Side-chain swaps in a minibinder against RbfA

The target is 30S ribosome-binding factor RbfA from Spiroplasma.

Target sequence: MSIIKFEQQESFLKKEITNILKKESKNILFKDITITNVKITKDNSYATISWTVYLDNLDIKTISNALEKAKGFCRSALAKTSNKYKVPELRFQYDNTNTRVKNIEEILKNIKNNNSSNE

Starting binder: SSIEEQLALVKRHIRRFSSRTDESIDALFQLDNPEKRKILKEGIVDDRDTIDNLMEMYKRLKAQQ

The two are predicted to dock like this:
Amino acid sequence: MSIIKFEQQESFLKKEITNILKKESKNILFKDITITNVKITKDNSYATISWTVYLDNLDIKTISNALEKAKGFCRSALAKTSNKYKVPELRFQYDNTNTRVKNIEEILKNIKNNNSSNE
Amino acid sequence: SSIEEQLALVKRHIRRFSSRTDESIDALFQLDNPEKRKILKEGIVDDRDTIDNLMEMYKRLKAQQ
């Protein structure tokens, strides 16, 4: 599968998992999370779903446990919405590093510091 | 945190992601590097999705007051 096809599948899963957790699951804990990234293995066996929170005083362990319990529900819902893709095994990972944000902010900072150069 | 504090926190995040979206769009008019442009373009899409999610959180929290 080409790199472009993996990226399209990863983007599709990100949107669908968000919809499933927030609209279909009815678990109020999932309304407080944001899915930040989906990474699929080359053989399509596993999808790692990174998530974070933007509210304070949330019990990350409780949310993580609820997500692990929701894997079957998520896989079943994914199977119903797409006959085109094999549904990988889901793995949820709490993401508190915010690396993507740091990369964007570094690019923007460099532009401000060096407006007249080719960056 | 109180509902008022949570609402204020969500509004602050909405402002942060909105401001970064605007900066990223402006930067695309000045930036030629394809890899950096791809990072900014993907970031804009992600930031808009995050803002939508935060606005849904805001509506839910507001209804709890």

Every structure and effect described here comes from prediction rather than measurement.

1. The first round makes L31Q and L54P in the starting binder, our initial parent. Binder L31 rests on target I111, and L54, in helix 2, on target Y54. With these swaps present, predicted binding appears greatly diminished. No reliable pose emerges; proline probably disrupts the helix, though losing the loop leucine may also matter.

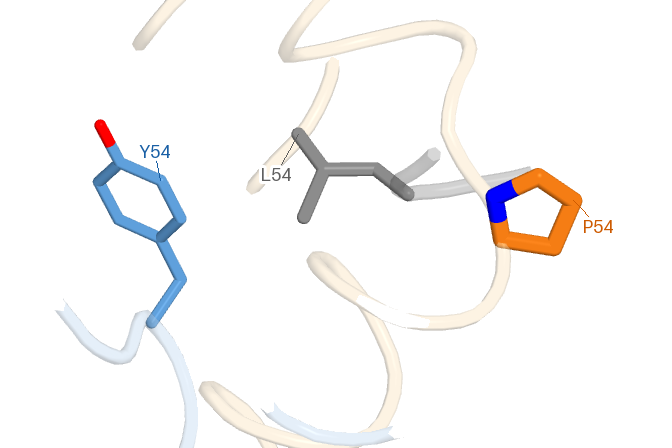
L54P on the parent's pose near target Y54, with the old side chain gray, the new one orange and the target blue. Each close-up shows one of several predicted models, with close polar atoms joined by dashes; the text counts only contacts that most of the models share.

2. Next come F17W, E23M, S24D and D46E. Binder F17 touches target Y54, E23 meets target L108 and K112, S24 grazes target I104 and L108, and D46 pairs with target K14 and R100. Against the target, this variant shows a large loss in predicted affinity. It cannot be placed with confidence, so the contacts offer no explanation.

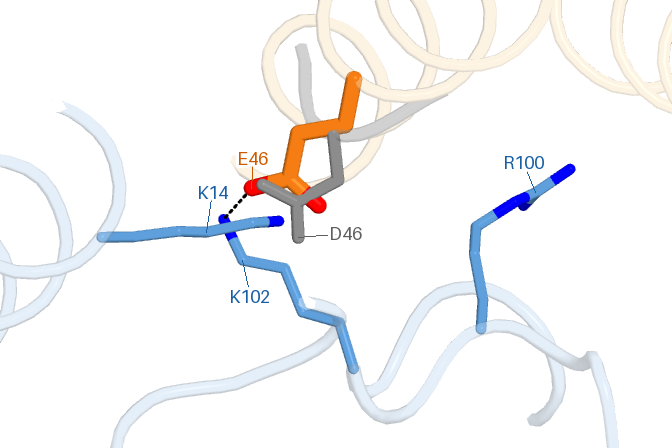
D46E with target K14, R100 and K102.

3. L9Y, H13K and R60Y alter both helices. Binder L9 lies against target L55 and D56, H13 hydrogen-bonds to the target's Y54 backbone, and R60 leans on target K31 while pairing with D32. Carrying these swaps, the design is expected to bind far more weakly than the parent. Its placement is uncertain, perhaps because two polar anchors are replaced together.

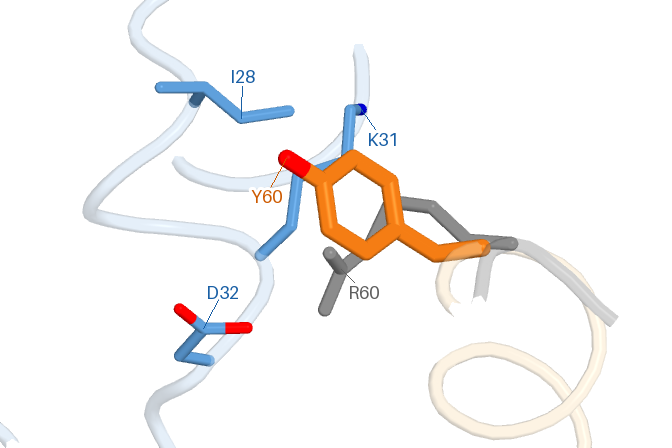
R60Y on the parent's pose, beside target I28, K31 and D32.

4. This round combines V10M, F17Y, I39T and L40P. Binder V10 brushes target L55, F17 meets target Y54, and I39 and L40 share target I107, with L40 also reaching L108. In their presence, modelled binding falls sharply. No convincing complex forms, and I suspect both the helical proline and the reduced hydrophobic cover on target I107.

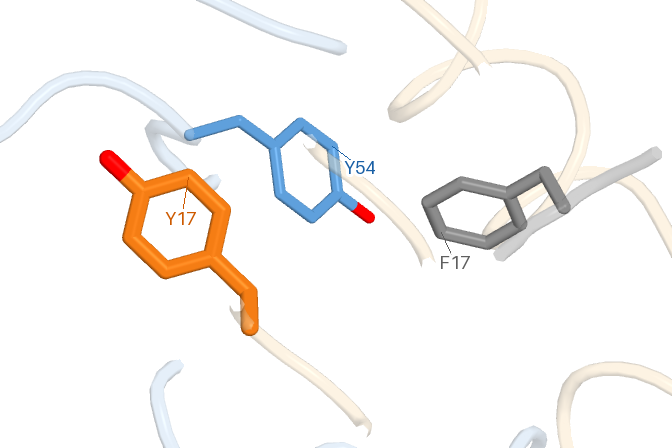
F17Y on the parent's pose, beside target Y54.

5. L31A and N53V change the binder residues lying against target I111 and K22, respectively. The computed result is a large loss in affinity. The pose is unresolved; alanine may be too short for its patch, or β-branched valine may suit helix 2 poorly.

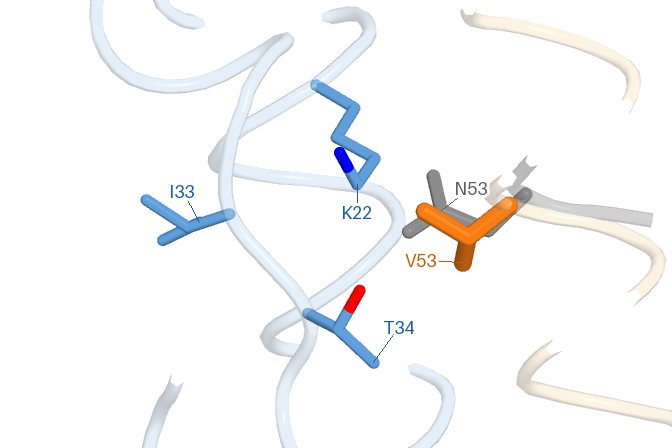
N53V on the parent's pose, with target K22, I33 and T34.

6. H13N replaces the histidine bonded to the target's Y54 backbone, and K36D the lysine resting on target I107. Carrying both, the design is predicted to bind much like the parent, which stays. Both new residues keep their packing partners, the hydrogen bond goes, and binder L40 gains target I104. That bond therefore seems dispensable in this combination.

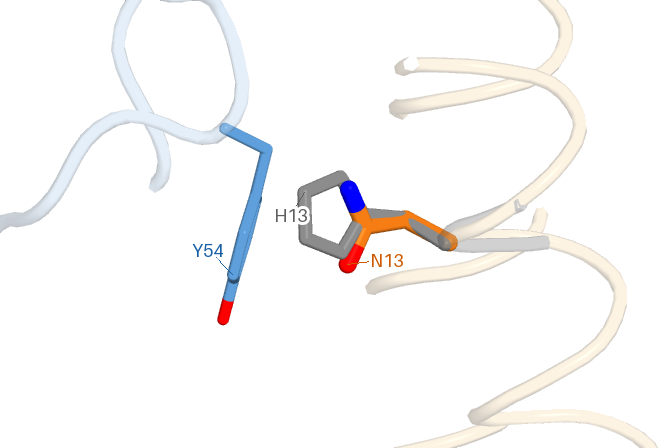
H13N beside target Y54.

7. D46P, N53S and R60A all fall in helix 2. The old aspartate pairs with target K14 and R100, the asparagine touches target K22, and the arginine holds target K31 and D32. With these swaps, predicted binding appears much weaker. There is no dependable pose to inspect, but another helical proline and the removal of salt bridges are plausible causes.

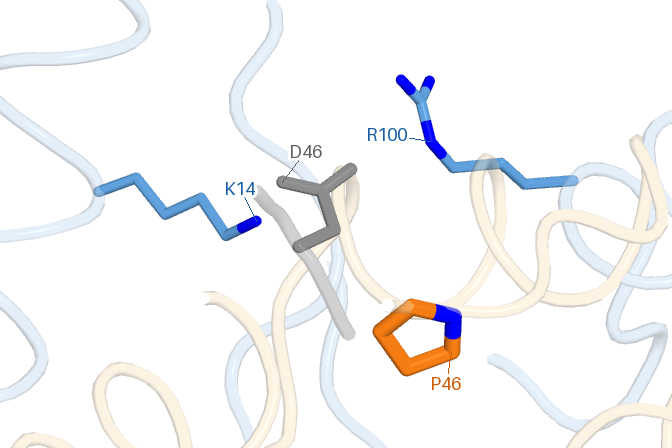
D46P on the parent's pose, near target K14 and R100.

8. Now take V10I, D47W and M57I. Binder V10 only skims target L55, D47 has no consistent partner, and M57 sits against target D32. This variant shows a gain in predicted affinity and becomes the parent. Binder I10 now packs properly against target L55, W47 covers target V101 and I104, and I57 keeps target D32. Target I104 also trades binder R20 for L40. Added hydrophobic burial is the likely benefit, although no swap is tested alone.

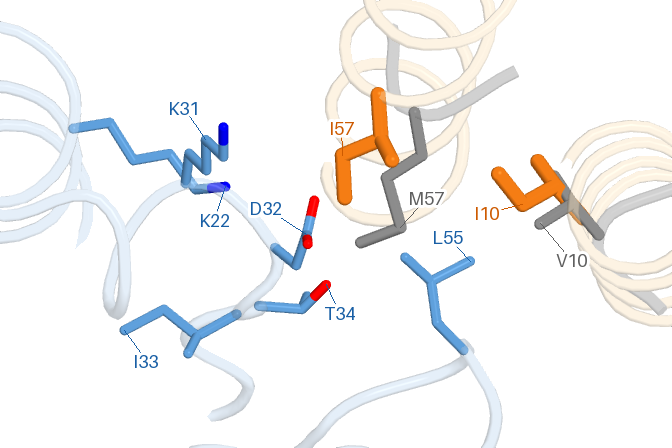
M57I and V10I with target K22, K31, D32, I33, T34 and L55.

9. D46E lengthens the acid bridging target K14 and R100, while L54Y enlarges the binder leucine facing target Y54. With this pair, the design is expected to be a far weaker binder than the parent. It finds no trustworthy pose, possibly because the new ring crowds the target's tyrosine.

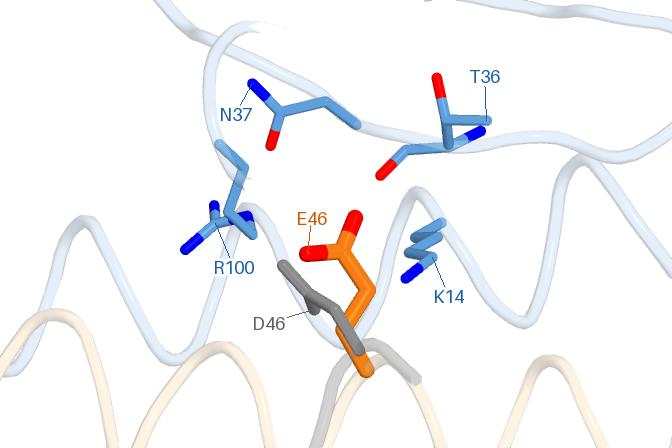
D46E on the parent's pose, with target K14, T36, N37 and R100.

10. H13S shortens a side chain lying on target Y54, and D49E extends one that pairs with target K14 in this parent. In their presence, modelled binding appears greatly diminished. Binder E49 keeps the salt bridge and R60 gains a hydrogen bond to the target's K31 backbone, but S13 hardly reaches target Y54 and L9 loses target L55. Looser packing on that target loop seems the likeliest cause.

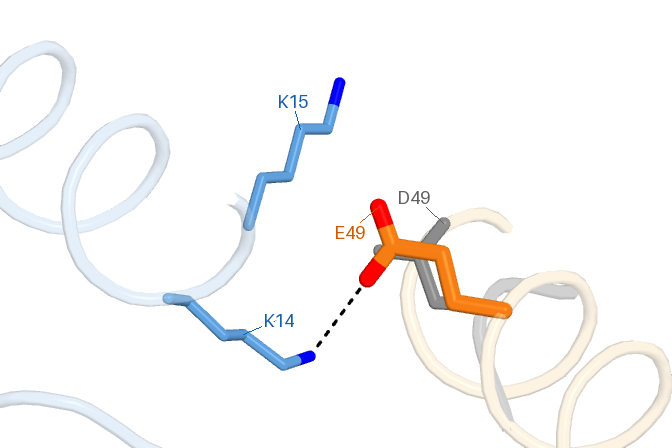
D49E with target K14 and K15.

11. L40F is paired with D46E. Binder L40 touches target I104 and I107, and D46 bridges target K14 and R100. The prediction is essentially no change in affinity, so the parent stays. Binder F40 adds target L108, E46 keeps target R100 while exchanging K14 for T36, and W47 also reaches target R100. Glutamate can evidently be accommodated, which casts suspicion on its companions in rounds 2 and 9, unless F40 compensates here.

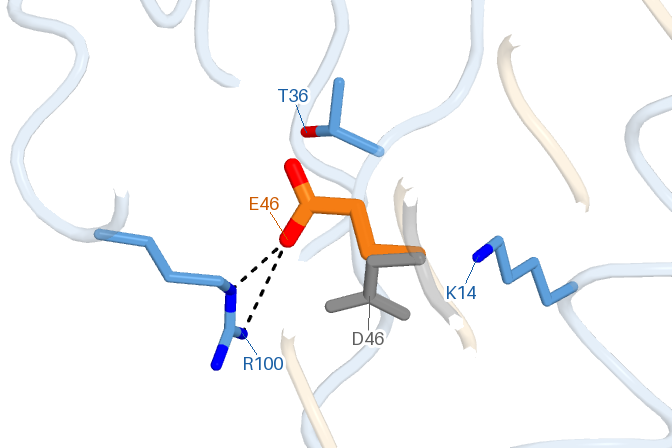
D46E with target K14, T36 and R100.

12. Here the swaps are Q6L, L9F, E42G and R60A. Binder Q6 and L9 engage target L55 and D56, Q6 with a hydrogen bond to the D56 backbone. Binder E42 pairs with target R100 close to the like-charged E7, and R60 with target D32. So altered, the design is predicted to bind far more weakly than the parent. No clear docking emerges; lost polar contacts and a helix-loosening glycine could both contribute.

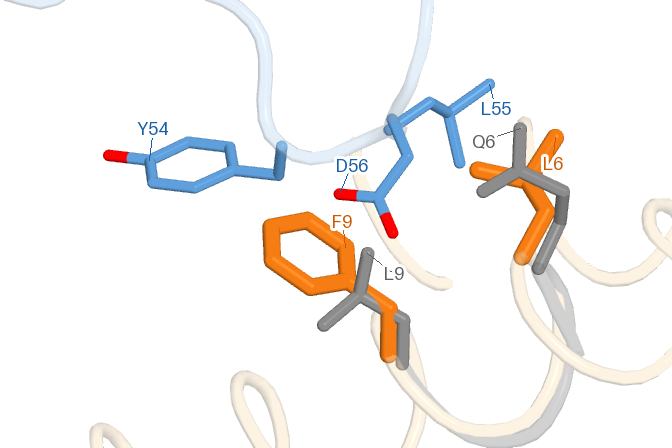
L9F and Q6L on the parent's pose, with target Y54, L55 and D56.

13. K38L, D49W, T50I and E56L make helix 2 more hydrophobic. Binder K38 pairs with target E7 and D49 with target K14, while T50 touches target Y54 and E56 grazes target K23. With all four, predicted binding appears enhanced, and this becomes the parent. Binder W49 spreads over target K14, K15 and T18 and hydrogen-bonds to the I35 backbone, and I50 keeps target Y54. Neither new leucine finds a lasting partner, and binder N53 loses hydrogen bonds to target I33 and T34. An indole lying along the lysines' aliphatic stems is an attractive explanation, but the gain belongs to the set.

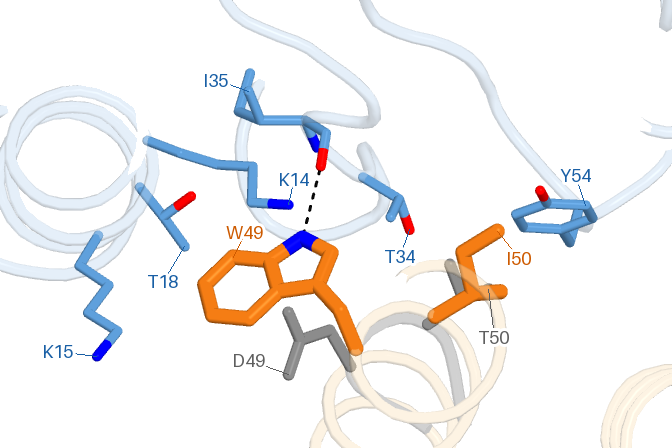
D49W and T50I with target K14, K15, T18, T34, I35 and Y54.

14. E23Q and D46K replace acids paired with target K112 and R100, respectively. Against the target, the variant shows a large loss in computed affinity. Neither new residue holds a contact, the pose shifts, binder R20 loses target E105, and binder W47 leaves target I104. Repulsion between the new lysine and target R100 may compound the loss of both bridges.

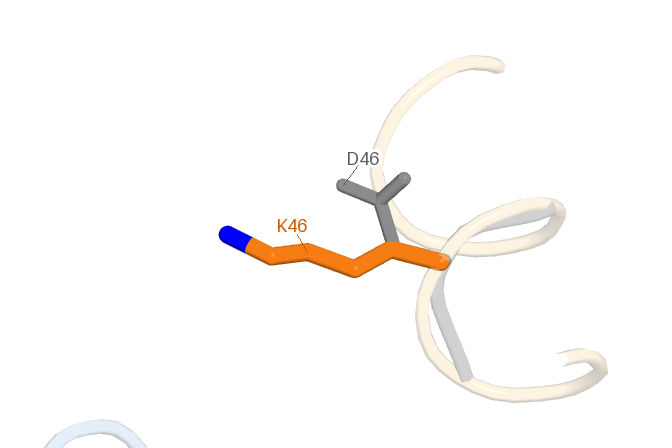
D46K with the parent laid onto the variant's pose and no target residue close enough to draw.

15. This round brings N33D, D46A, I50T and Q64M. Binder N33 and Q64 have no regular target partner, D46 pairs with target R100, and I50 touches target Y54. Carrying these, the design is expected to bind about as well as the parent, which is retained. Binder A46 packs against target R100 and T50 against target Y54. Binder S1 gains a hydrogen bond to target N57, R20 reaches target V101, and E42 no longer sits near target E7. The salt bridge at binder position 46 looks optional.

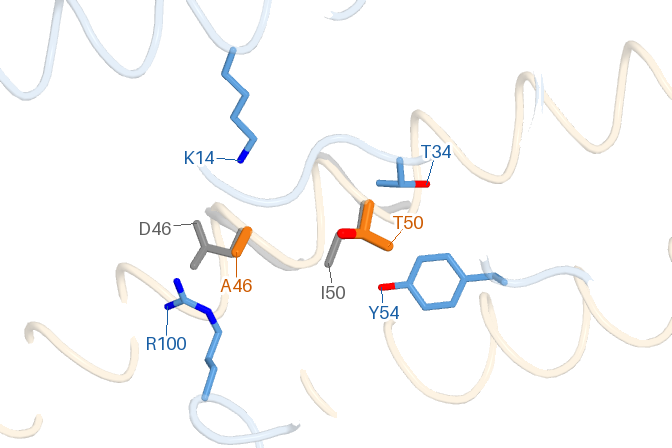
I50T and D46A with target K14, T34, Y54 and R100.

16. I10V, K36M and R60K come next. Binder I10 touches target L55 and K36 target I107, while R60 packs against target K31, bonds to its backbone and pairs with D32. With these swaps, modelled binding appears much reduced. Binder V10 and M36 keep their partners, but K60 holds none. Lysine probably cannot reproduce arginine's reach and multiple hydrogen bonds, though the other swaps may contribute.

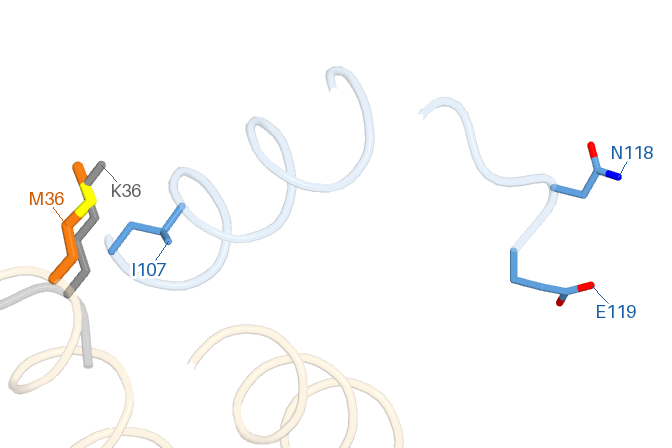
K36M with target I107, N118 and E119.

17. L9Q changes the leucine on target L55 and D56, and D46A the acid paired with target R100. The computed result is a gain in affinity, and both swaps pass into the parent. Binder Q9 keeps the packing and adds a hydrogen bond to the target's D56 backbone, while A46 rests against target R100. Binder I10 gains target Y54, and R20 target V101. Since D46A was part of a neutral set in round 15, glutamine may be the helpful change, but neither swap is isolated.

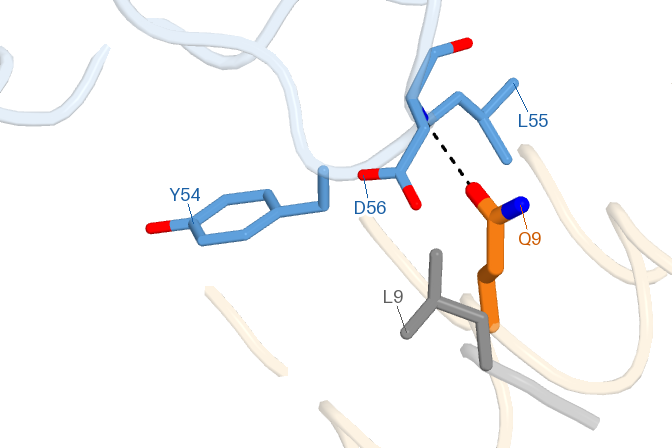
L9Q with target Y54, L55 and D56.

18. Q9M, E42F, A46L and L54G go in together. Binder Q9 holds target L55 and D56, E42 skims target R100, A46 lies against that same arginine, and L54 meets target Y54. Carrying these, the design is predicted to be a far weaker binder than the parent. No credible pose results; glycine likely strips packing from target Y54 and loosens helix 2, while methionine cannot make glutamine's hydrogen bond.

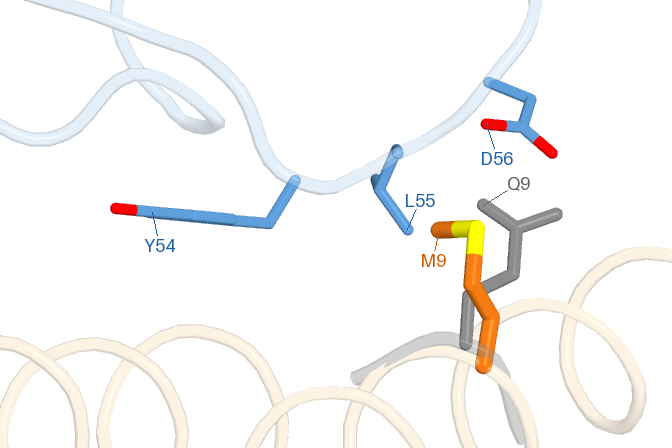
Q9M on the parent's pose, with target Y54, L55 and D56.

The best design is that of round 17, predicted to bind far better than the start. It carries L9Q, V10I, K38L, D46A, D47W, D49W, T50I, E56L and M57I.

Final binder: SSIEEQLAQIKRHIRRFSSRTDESIDALFQLDNPEKRLILKEGIVAWRWIIDNLMLIYKRLKAQQ

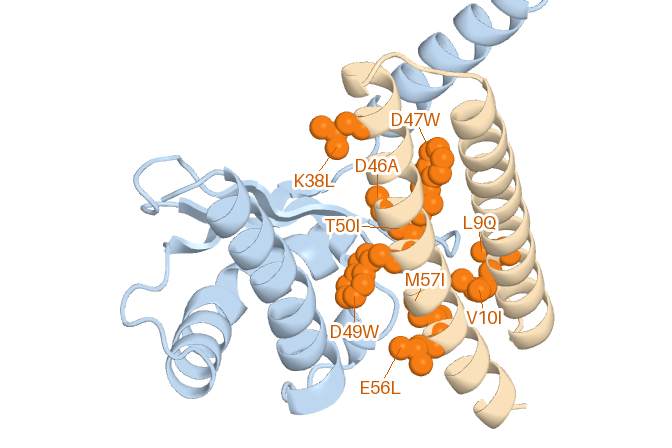
The whole final complex, with the target pale blue, the binder pale orange and side chains that differ from the start as orange spheres.

The predictions favor a binder that closely surrounds the target's Y54–D56 loop. Binder I10, H13, F17, I50 and L54 enclose the tyrosine, while Q9 and H13 hydrogen-bond to the loop's backbone. They also favor nonpolar cover on the target helix from V101 to I111, supplied by binder L31, I39, L40 and W47. Elsewhere they favor tryptophan at binder position 49, across target K14, K15 and T18, and arginine at 60, against target K31 and D32. Binder position 46, facing target R100, accepts alanine or an acid.

The changes to avoid appear to be proline or glycine in helix 2, positive charge at binder position 46, serine at 13, and replacement of binder L31, L54 or R60. Because every round combines swaps, each of these preferences remains an inference.